# Redesigning a nanobody against a crystallin-type domain: what each change does

The target is the Streptomyces killer toxin-like beta/gamma crystallin domain-containing protein from Catellatospora coxensis.

Target sequence: MGRRTSWYRSLRMTGVALAAAAVAATVVPAPAHATYVVHCETKASQIHATAGSWCFAGTGSIPVNIPQTSLVLAGDRNLLVEFSDGSSVKVNAWAIRSVCVQIFNSCVPRNTVRITRS

Starting nanobody: QVQLVESGGGLVQAGASLRLSCAASGSISDDLGNIMGWYRQAPGKQRELVAAIYLRIGITNYADSVKGRFTISRDRAKNMVYLQMNSLKPEDTAVYYCNFLAPRGIRVLESWGQGTQVTVSS

Computed backbone of the complex, before any changes:
């Protein structure tokens, strides 16, 4: 029987009372995956794209694949949005940014590949 | 659901002012994150954000091209949002649309008005 202590080991610097020491060790969760997709609630960050809107809560960084992003709403946290072309935009809390690129009198949407809430 | 009606557009000379109004009907709550705003679309261009206001907290956002000249405001009692446009330039010529955004469940609900034309002659 493989025991499930591998992730438990990282948190079981300790053991059962898992609760006791291991839990204390997990007080530092993996922040890179703390941001997550949620219902579009009032405080959430929003990514608006041709196919619809995506909403995020929590803090930290999450890879995404949202083609044709045109508008970004930061919500209650500062937001860094990274695009497939290597560019990025910082959007302060409660700010709203158009993120398309103006080319030949057209606003060309960008593909969002990562967001970071802080 | 929310219905939006814009008014106040017209033809003006460069340097003039206009005030656009957006009347909202239906159920509008002051939920945190509910936003009303103005977008514009010039011929041959994509619709772009001009100004927006978070209805409950009053935080405003402006496109760089209009900062210092345009002011968005609201009258909560009348369910109205206004865009005061000062020092108008020919490049401000566009159809202006009122918009309402409301996060709701897994979606963001969007409502759009029919638009009002603003033409600024040089």
């Amino acid at each position: 029987m493989g025991r499930r202590t591998s992730w438990y080991r990282s948190l079981r610097m300790t053991g059962v009372a898992l609760a006791a020491a291991a839990v204390a060790a997990t007080v530092v969760p993996a922040p890179a995956h703390a941001t997550y997709v949620v219902h579009c609630e009032t405080k959430a960050s929003q990514i608006h794209a041709t196919a619809g809107s995506w909403c995020f809560a929590g803090t930290g960084s999450i890879p995404v694949n949202i083609p044709q992003t045109s508008l970004v709403l930061a919500g209650d946290r500062n937001l860094l949005v990274e695009f497939s072309d290597g560019s990025s935009v910082k959007v302060n809390a409660w700010a709203i940014r158009s993120v398309c690129v103006q080319i030949f009198n057209s606003c060309v949407p960008r593909n969002t590949v990562r967001i970071t809430r802080s | 659901q929310v219905q939006l009606v814009e008014s106040g557009g017209g033809l003006v000379q460069a340097g003039a002012s206009l005030r656009l109004s957006c009347a909202a009907s239906g159920s509008i709550s002051d939920d945190l994150g509910n936003i009303m705003g103005w977008y514009r679309q010039a011929p041959g261009k994509q619709r772009e954000l001009v100004a927006a206001i978070y209805l409950r907290i009053g935080i405003t956002n402006y496109a760089d091209s209009v900062k210092g000249r345009f002011t968005i405001s609201r009258d909560r009692a009348k369910n109205m949002v206004y865009l005061q446009m000062n020092s108008l330039k020919p490049e401000d010529t566009a159809v202006y649309y009122c918009n309402f955004l409301a996060p709701r469940g897994i979606r963001v609900l969007e409502s759009w008005g029919q638009g009002t034309q603003v033409t600024v002659s040089s």

Every structure and every effect below is computed, resting on how a structure prediction model scores the interface, and nothing here has been measured. Residue numbers simply count along each chain as shown.

## Trial 1: Y54W/I57V/P103H

It is the Y54W/I57V/P103H variant whose binding to the target is assessed here, and that binding is predicted to be much weaker than that of the starting design, which therefore stays the working design. In that design, the binder's Tyr54 and Ile57, both in CDR2, rest against the target's Trp94, with Tyr54 also touching Ile96. Pro103, in CDR3, sits against the target's Cys40 and Glu41. The variant's placement is too uncertain to read new contacts from. Valine is shorter than isoleucine, so it may cover less of Trp94, but three changes arrive together and the loss can't be pinned on any one.

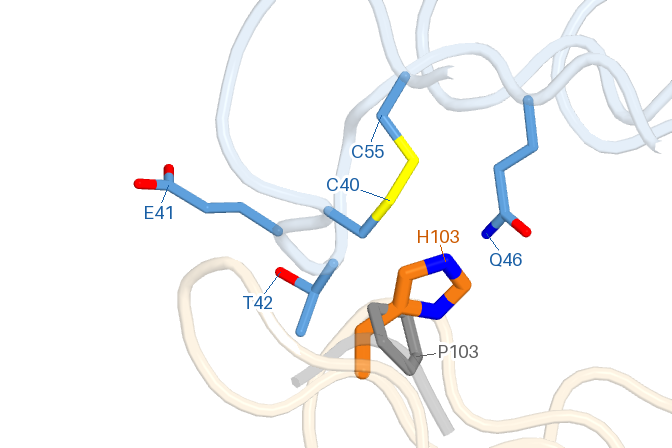
Close-up of P103H, laid onto the earlier design's pose, near the target's Cys40, Glu41 and Gln46; the old side chain is gray, the new one orange and the target's residues blue. In every panel, a dashed line is a polar contact in that particular model; only those that persist from model to model count as bonds in the text.

## Trial 2: G33V/Y54F/I57A/I106A

If G33V/Y54F/I57A/I106A is engineered into this binder, the target is predicted to find it a much looser partner, so the working design doesn't move. Before the change, the binder's Tyr54 and Ile57 cover the target's Trp94, Ile106 in CDR3 leans on His39, and Gly33 in CDR1 makes only slight contact with Thr42. Afterwards the model can't place the binder reliably. Alanine at 57 and 106 is much smaller than isoleucine, which probably leaves less greasy surface to bury. How much each of the four contributes stays open.

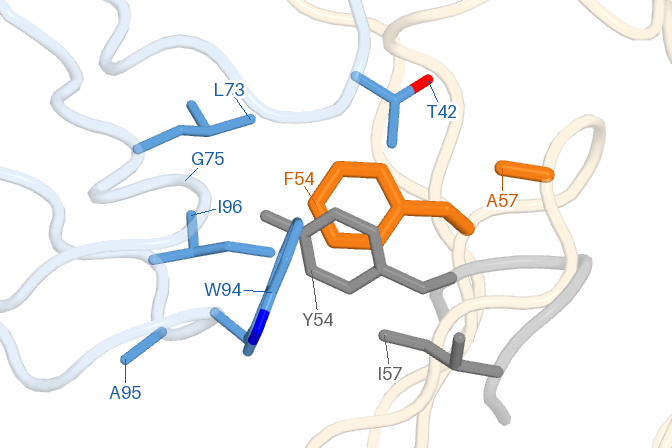
Close-up of Y54F and I57A, with the target's Thr42, Trp94 and Ile96 among the residues drawn.

## Trial 3: L32Y/Y54F/P103I/G105A

Here's my read on L32Y/Y54F/P103I/G105A: probably a large loss in predicted affinity, and the working design is kept. The binder's Leu32, in CDR1, starts out against the target's Thr42, Lys43 and Trp94. Tyr54 covers Trp94 and Ile96, Pro103 touches Cys40 and Glu41, and Gly105 pairs backbone to backbone with Cys40. None of these can be traced with confidence in the variant. Glycine is the most flexible residue, so even alanine at 105 may make that backbone pairing harder to reach, though the other three changes could matter as much.

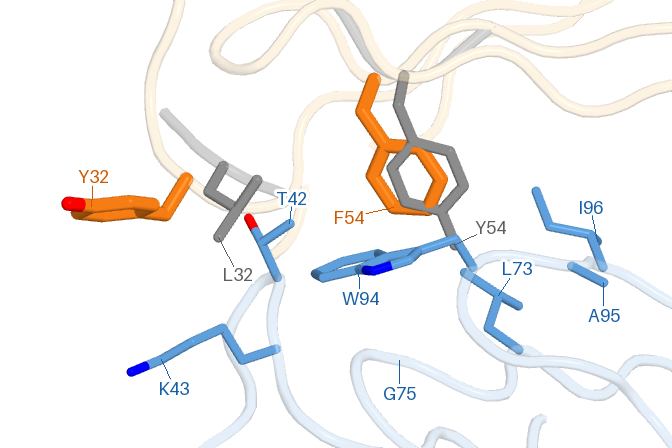
Close-up of L32Y and Y54F, with the target's Thr42, Lys43, Trp94 and Ile96 among the residues drawn.

## Trial 4: G33F/Y54R/I59L/G105S

Against the target, G33F/Y54R/I59L/G105S makes for a much worse binder by prediction, and the working design carries on unchanged. Two CDR2 residues are involved, Tyr54 against the target's Trp94 and Ile96, and Ile59 against Trp94. The other two are glycines: Gly33, close to Thr42, and Gly105, which bonds through its backbone to Cys40. The new arrangement isn't resolved. A charged arginine at 54 is a poor match for a greasy surface of tryptophan and isoleucine, which may be part of the trouble, but the four changes aren't separated.

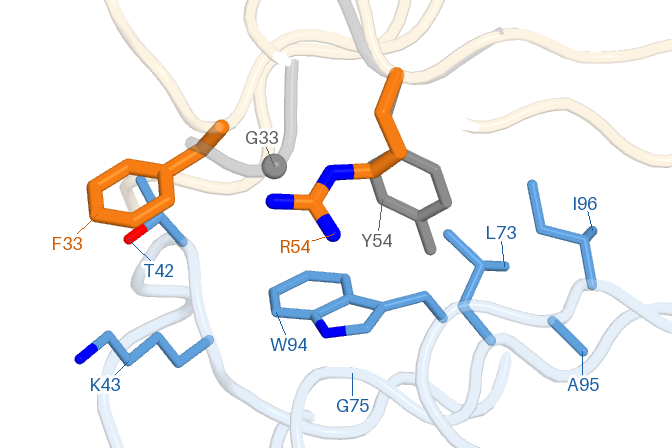
Close-up of G33F and Y54R, laid onto the earlier design's pose, with the target's Thr42, Trp94 and Ile96 among the residues drawn.

## Trial 5: I35W/Y54I/I106H

It is the I35W/Y54I/I106H variant whose binding to the target is assessed here, and that binding is predicted to be far weaker than that of the working design, which is retained. The binder's Ile35, in CDR1, sits against the target's Leu73 and Ile96, next to Tyr54 on Trp94 and Ile96. Ile106 reaches His39 from CDR3. No trustworthy contacts come back for the variant. Tryptophan is much bulkier than isoleucine and may not fit where Ile35 did, although the changes at 54 and 106 are equally open to suspicion.

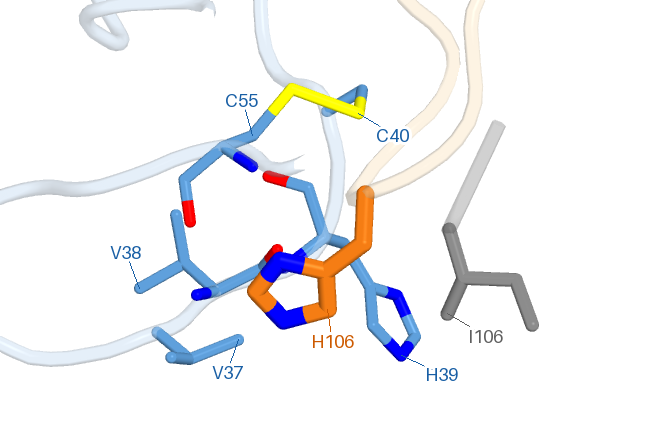
Close-up of I106H, laid onto the earlier design's pose, with the target's His39 and Cys40 among the residues drawn.

## Trial 6: Y54K/I57E/L101M/P103D

If Y54K/I57E/L101M/P103D is engineered into this binder, the target is expected to find it a much looser partner, and the working design remains in place. Tyr54 and Ile57 are the binder's cover for the target's Trp94. In CDR3, Leu101 lies against His48, and Pro103 against Cys40 and Glu41. The variant's pose is left unsettled. Three of the four replacements bring in charge, and burying charge against a mostly greasy surface is costly, so that is a reasonable suspicion for the set as a whole.

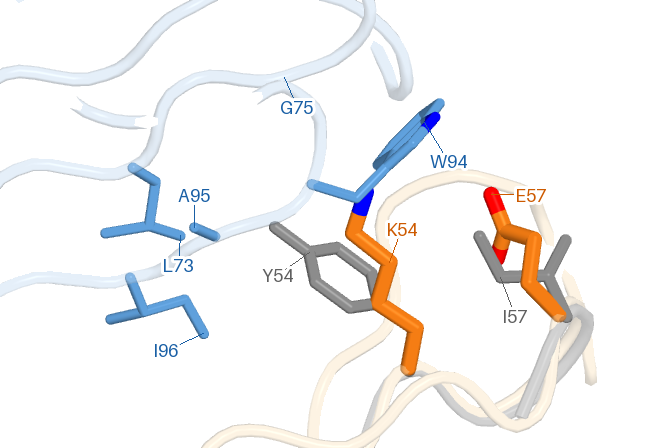
Close-up of Y54K and I57E, laid onto the earlier design's pose, with the target's Trp94, Ala95 and Ile96 among the residues drawn.

## Trial 7: L32A/I59L/P103V/R104K

Here's my read on L32A/I59L/P103V/R104K: probably a loss in predicted affinity, so nothing is carried forward. The binder's Leu32 touches the target's Thr42, Lys43 and Trp94, while Ile59 also meets Trp94. Pro103 contacts Cys40 and Glu41, and Arg104 holds Cys40 through a backbone-to-backbone bond. The model gives no dependable view of what replaces them. Alanine is much smaller than leucine, which may cost contact at 32, but that is only one of four changes.

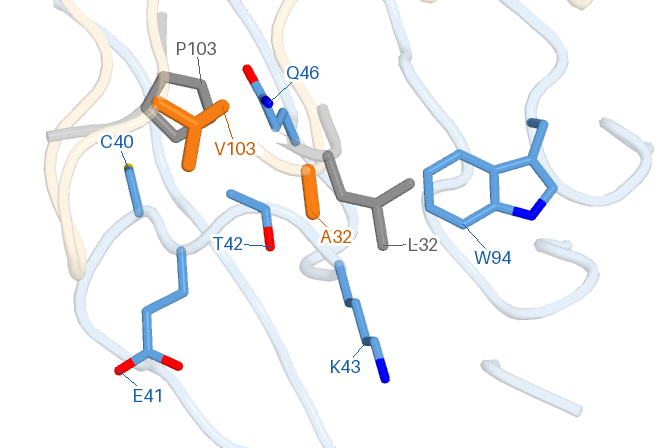
Close-up of L32A and P103V, laid onto the earlier design's pose, with the target's Cys40, Glu41, Thr42 and Trp94 among the residues drawn.

## Trial 8: R56N/N61D/I106R/V108L

Against the target, R56N/N61D/I106R/V108L makes for a better binder by prediction, and it becomes the working design. Arg56, in CDR2, has no steady contact beforehand, whereas Asn56 hydrogen-bonds to the target's Thr42. Asn61 bonds to the backbone of Trp94 and Ile96. Asp61 keeps the Ile96 bond and adds a salt bridge with Arg97. Arg106 gives up His39 for Trp54 and a backbone pairing with Ser53, and Leu108 keeps His48 but drops Cys40 and Ser53. The binder also shifts, and Leu32 loses Lys43 and Trp94. The opposite charges of Asp61 and Arg97 plausibly help, but the gain belongs to the group.

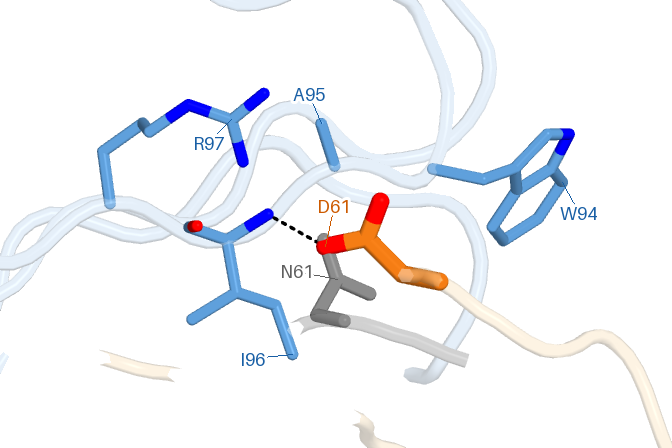
Close-up of N61D, with the target's Trp94, Ala95, Ile96 and Arg97 drawn.

## Trial 9: G33V/I59F/R107D/L108I

It is the G33V/I59F/R107D/L108I variant whose binding to the target is assessed here, and that binding is predicted to be much weaker than that of the working design, which stands. In the shifted pose, the binder's Gly33 bonds through its backbone to the target's Thr42. Ile59 still covers Trp94, Leu108 lies against His48, and Arg107 only grazes Ser53. These contacts can't be followed into the variant. Valine puts a side chain where Gly33 has none, which may crowd that backbone contact, but the test doesn't isolate it.

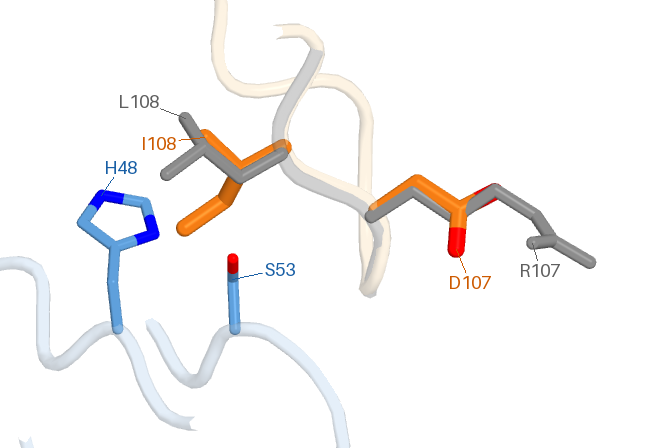
Close-up of R107D and L108I, laid onto the earlier design's pose, near the target's His48 and Ser53.

## Trial 10: G33S/Y54F/P103A

If G33S/Y54F/P103A is engineered into this binder, the target is predicted to find it a looser partner, and the working design holds. Gly33 offers its backbone bond to the target's Thr42, Tyr54 now touches Thr42 as well as Trp94 and Ile96, and Pro103 sits against Gln46 and His48. The variant's own contacts are too unsure to compare. Phenylalanine keeps tyrosine's ring but loses its polar hydroxyl, which may matter beside a mixed surface, and the changes at 33 and 103 may weigh just as much.

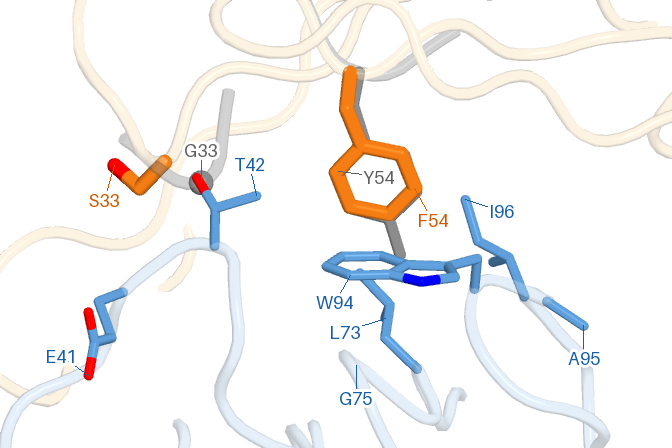
Close-up of G33S and Y54F, with the target's Glu41, Thr42, Trp94 and Ile96 among the residues drawn.

## Trial 11: R106G

Here's my read on R106G: probably a loss in predicted affinity, so Arg106 stays in the working design. The binder's Arg106 pairs through its backbone with the target's Ser53 and lays its side chain against Trp54. Gly106 keeps the backbone pairing but has nothing to offer Trp54. The pose shifts too, with Pro103 now touching Cys40 and Arg107 bonding to Ser53 through its backbone. As a single change this one is informative: the likely cost is the missing side chain over Trp54, which those new contacts don't seem to repay.

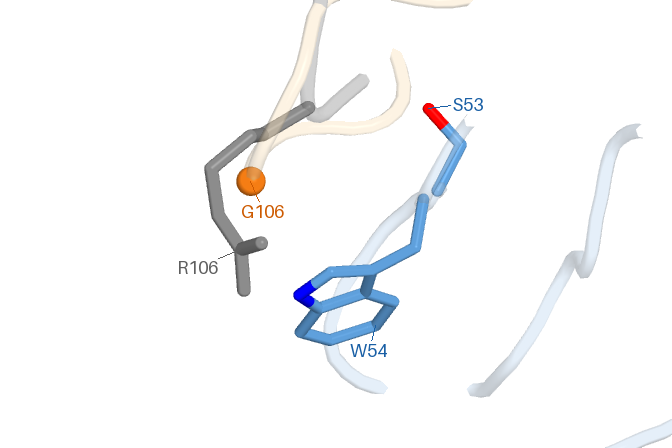
Close-up of R106G, near the target's Ser53 and Trp54.

## Trial 12: D61G

Against the target, D61G makes for a worse binder by prediction, and the working design keeps Asp61. That CDR2 side chain touches the target's Ala95, hydrogen-bonds to the backbone of Ile96 and forms a salt bridge with Arg97. Glycine has no side chain with which to do any of this, which is the likely reason for the loss, even though the variant's pose is too doubtful to inspect directly.

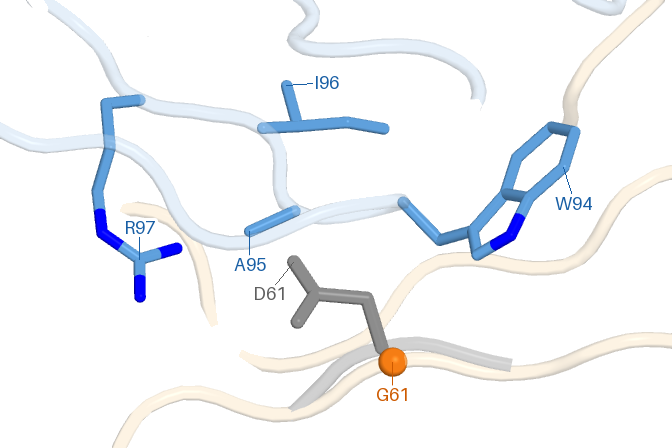
Close-up of D61G, laid onto the earlier design's pose, near the target's Trp94, Ala95, Ile96 and Arg97.

## Trial 13: R107I

It is the R107I variant whose binding to the target is assessed here, and that binding is predicted to be much stronger than that of the working design, whose place it takes. Arg107, in CDR3, only brushes the target's Ser53. Ile107 bonds to Ser53 through its backbone, while Pro103 loses its contact with His48. Swapping a charged side chain for a greasy one may make this stretch easier to bury, but one new bond doesn't account for so large an effect.

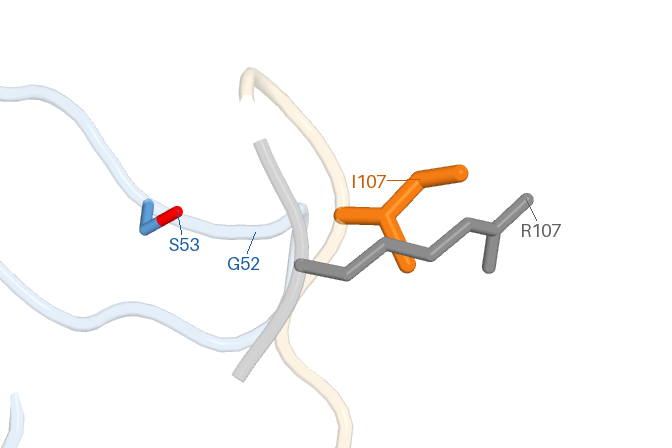
Close-up of R107I, near the target's Gly52 and Ser53.

## Trial 14: D31R/L32M/I35R/I107R

Here the D31R/L32M/I35R/I107R variant is expected to be a much looser partner for the target, and the working design is untouched. The binder's Ile35 sits against the target's Leu73 and Ile96, and Ile107 has its backbone bond to Ser53. Leu32 makes light contact with Cys40, Glu41 and Thr42, and Asp31 has no steady contact. The variant can't be placed convincingly. Arginine at 35 would set a charge against two greasy residues, a likely problem, though three other changes accompany it.

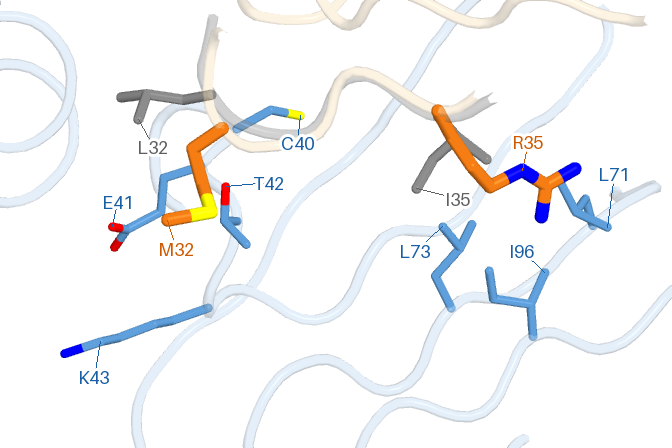
Close-up of L32M and I35R, laid onto the earlier design's pose, with the target's Cys40, Thr42, Leu73 and Ile96 among the residues drawn.

## Trial 15: L32F

Here's my read on L32F: probably a gain in predicted affinity, and Phe32 joins the working design. Leu32 lightly touches the target's Cys40, Glu41 and Thr42, and Phe32 does the same while also reaching Gln46. In CDR3, Arg104 and Gly105 each pick up a backbone bond to Ser53. The larger aromatic ring may simply offer more surface here. Why CDR3 should respond to a change in CDR1 isn't clear from the contacts.

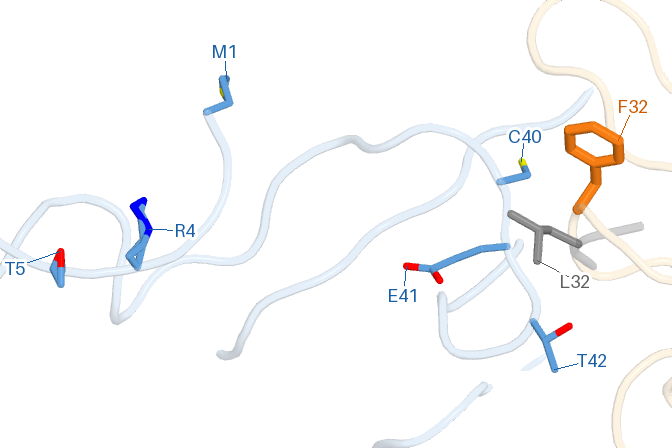
Close-up of L32F, with the target's Cys40, Glu41 and Thr42 among the residues drawn.

## Trial 16: D61N

Against the target, D61N makes for a much worse binder by prediction, so Asp61 remains in the working design. Asp61 touches the target's Ala95 and bonds to the backbone of Ile96. Asn61 does both and touches Ile96 as well. On contacts alone the two look about equal, so they don't explain the loss.

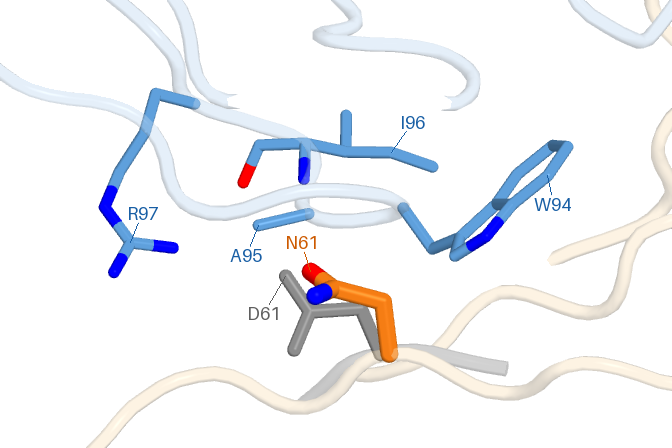
Close-up of D61N, near the target's Trp94, Ala95, Ile96 and Arg97.

## Trial 17: D61N/L101P/A102Q

It is the D61N/L101P/A102Q variant whose binding to the target is assessed here, and that binding is predicted to be stronger than that of the working design, which it replaces. Asn61 now bonds to the backbone of both Trp94 and Ile96 on the target. Pro101 stays on His48 as Leu101 did, and residue 102 has no steady contact before or after. Elsewhere, the binder's Arg47 gains Phe104 and a backbone bond to Asn105, and Pro103 gains Ser53. Against that, the binder's Gln46 loses the target's Gln102, Leu49 loses Ile96, and Asn56 loses some contact with Thr42. Since D61N alone is predicted to hurt, the gain depends on its companions, but L101P and A102Q aren't told apart.

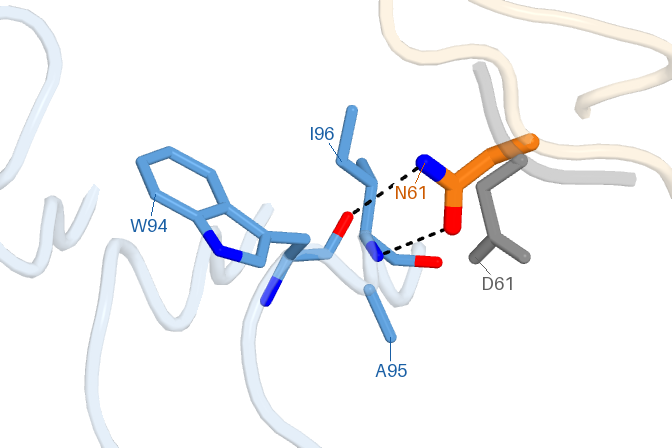
Close-up of D61N in the D61N/L101P/A102Q variant, near the target's Trp94, Ala95 and Ile96.

## The best design

The last working design is the overall best, and its binding is predicted to be much stronger than that of the starting nanobody. It differs by L32F, R56N, L101P, A102Q, I106R, R107I and V108L; position 61 is back to its original asparagine.

Final design: QVQLVESGGGLVQAGASLRLSCAASGSISDDFGNIMGWYRQAPGKQRELVAAIYLNIGITNYADSVKGRFTISRDRAKNMVYLQMNSLKPEDTAVYYCNFPQPRGRILLESWGQGTQVTVSS

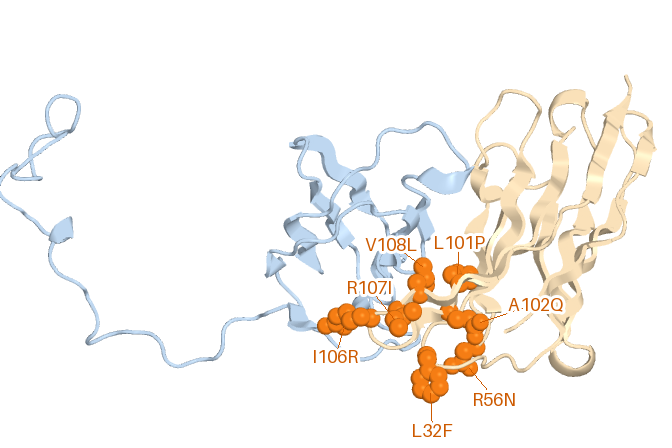
The whole final complex, with the target in pale blue, the binder in pale orange and the side chains that differ from the start as orange spheres.

## What this target wants from a binder

The predictions favor a greasy CDR1 and CDR2 surface over the target's Trp94, Ile96 and Leu73. Ile35, Tyr54, Ile57 and Ile59 supply it, and every trial that replaces any of them loses. Those changes always come in groups, so the case for each residue is suggestive, but charge is the swap to avoid first.

Position 61 needs a side chain that can hydrogen-bond to the backbone of Ile96. Glycine alone is predicted to hurt. The choice between Asp and Asn depends on the surrounding sequence, so it's worth retesting whenever CDR3 changes.

In CDR3, the predictions favor a long side chain at 106 to cover Trp54, and Ile at 107 beside Ser53; Arg107 is clearly poorer when tested alone, and Asp107 appears only in a losing group. Leu108 and Asn56 arrive with a winning group, so their own value is unproven. At 32, phenylalanine beats leucine in a direct comparison.

Finally, Gly33, Pro103 and Gly105 are best left alone. Each replacement tried there sits in a losing group, which is a reason for caution rather than proof.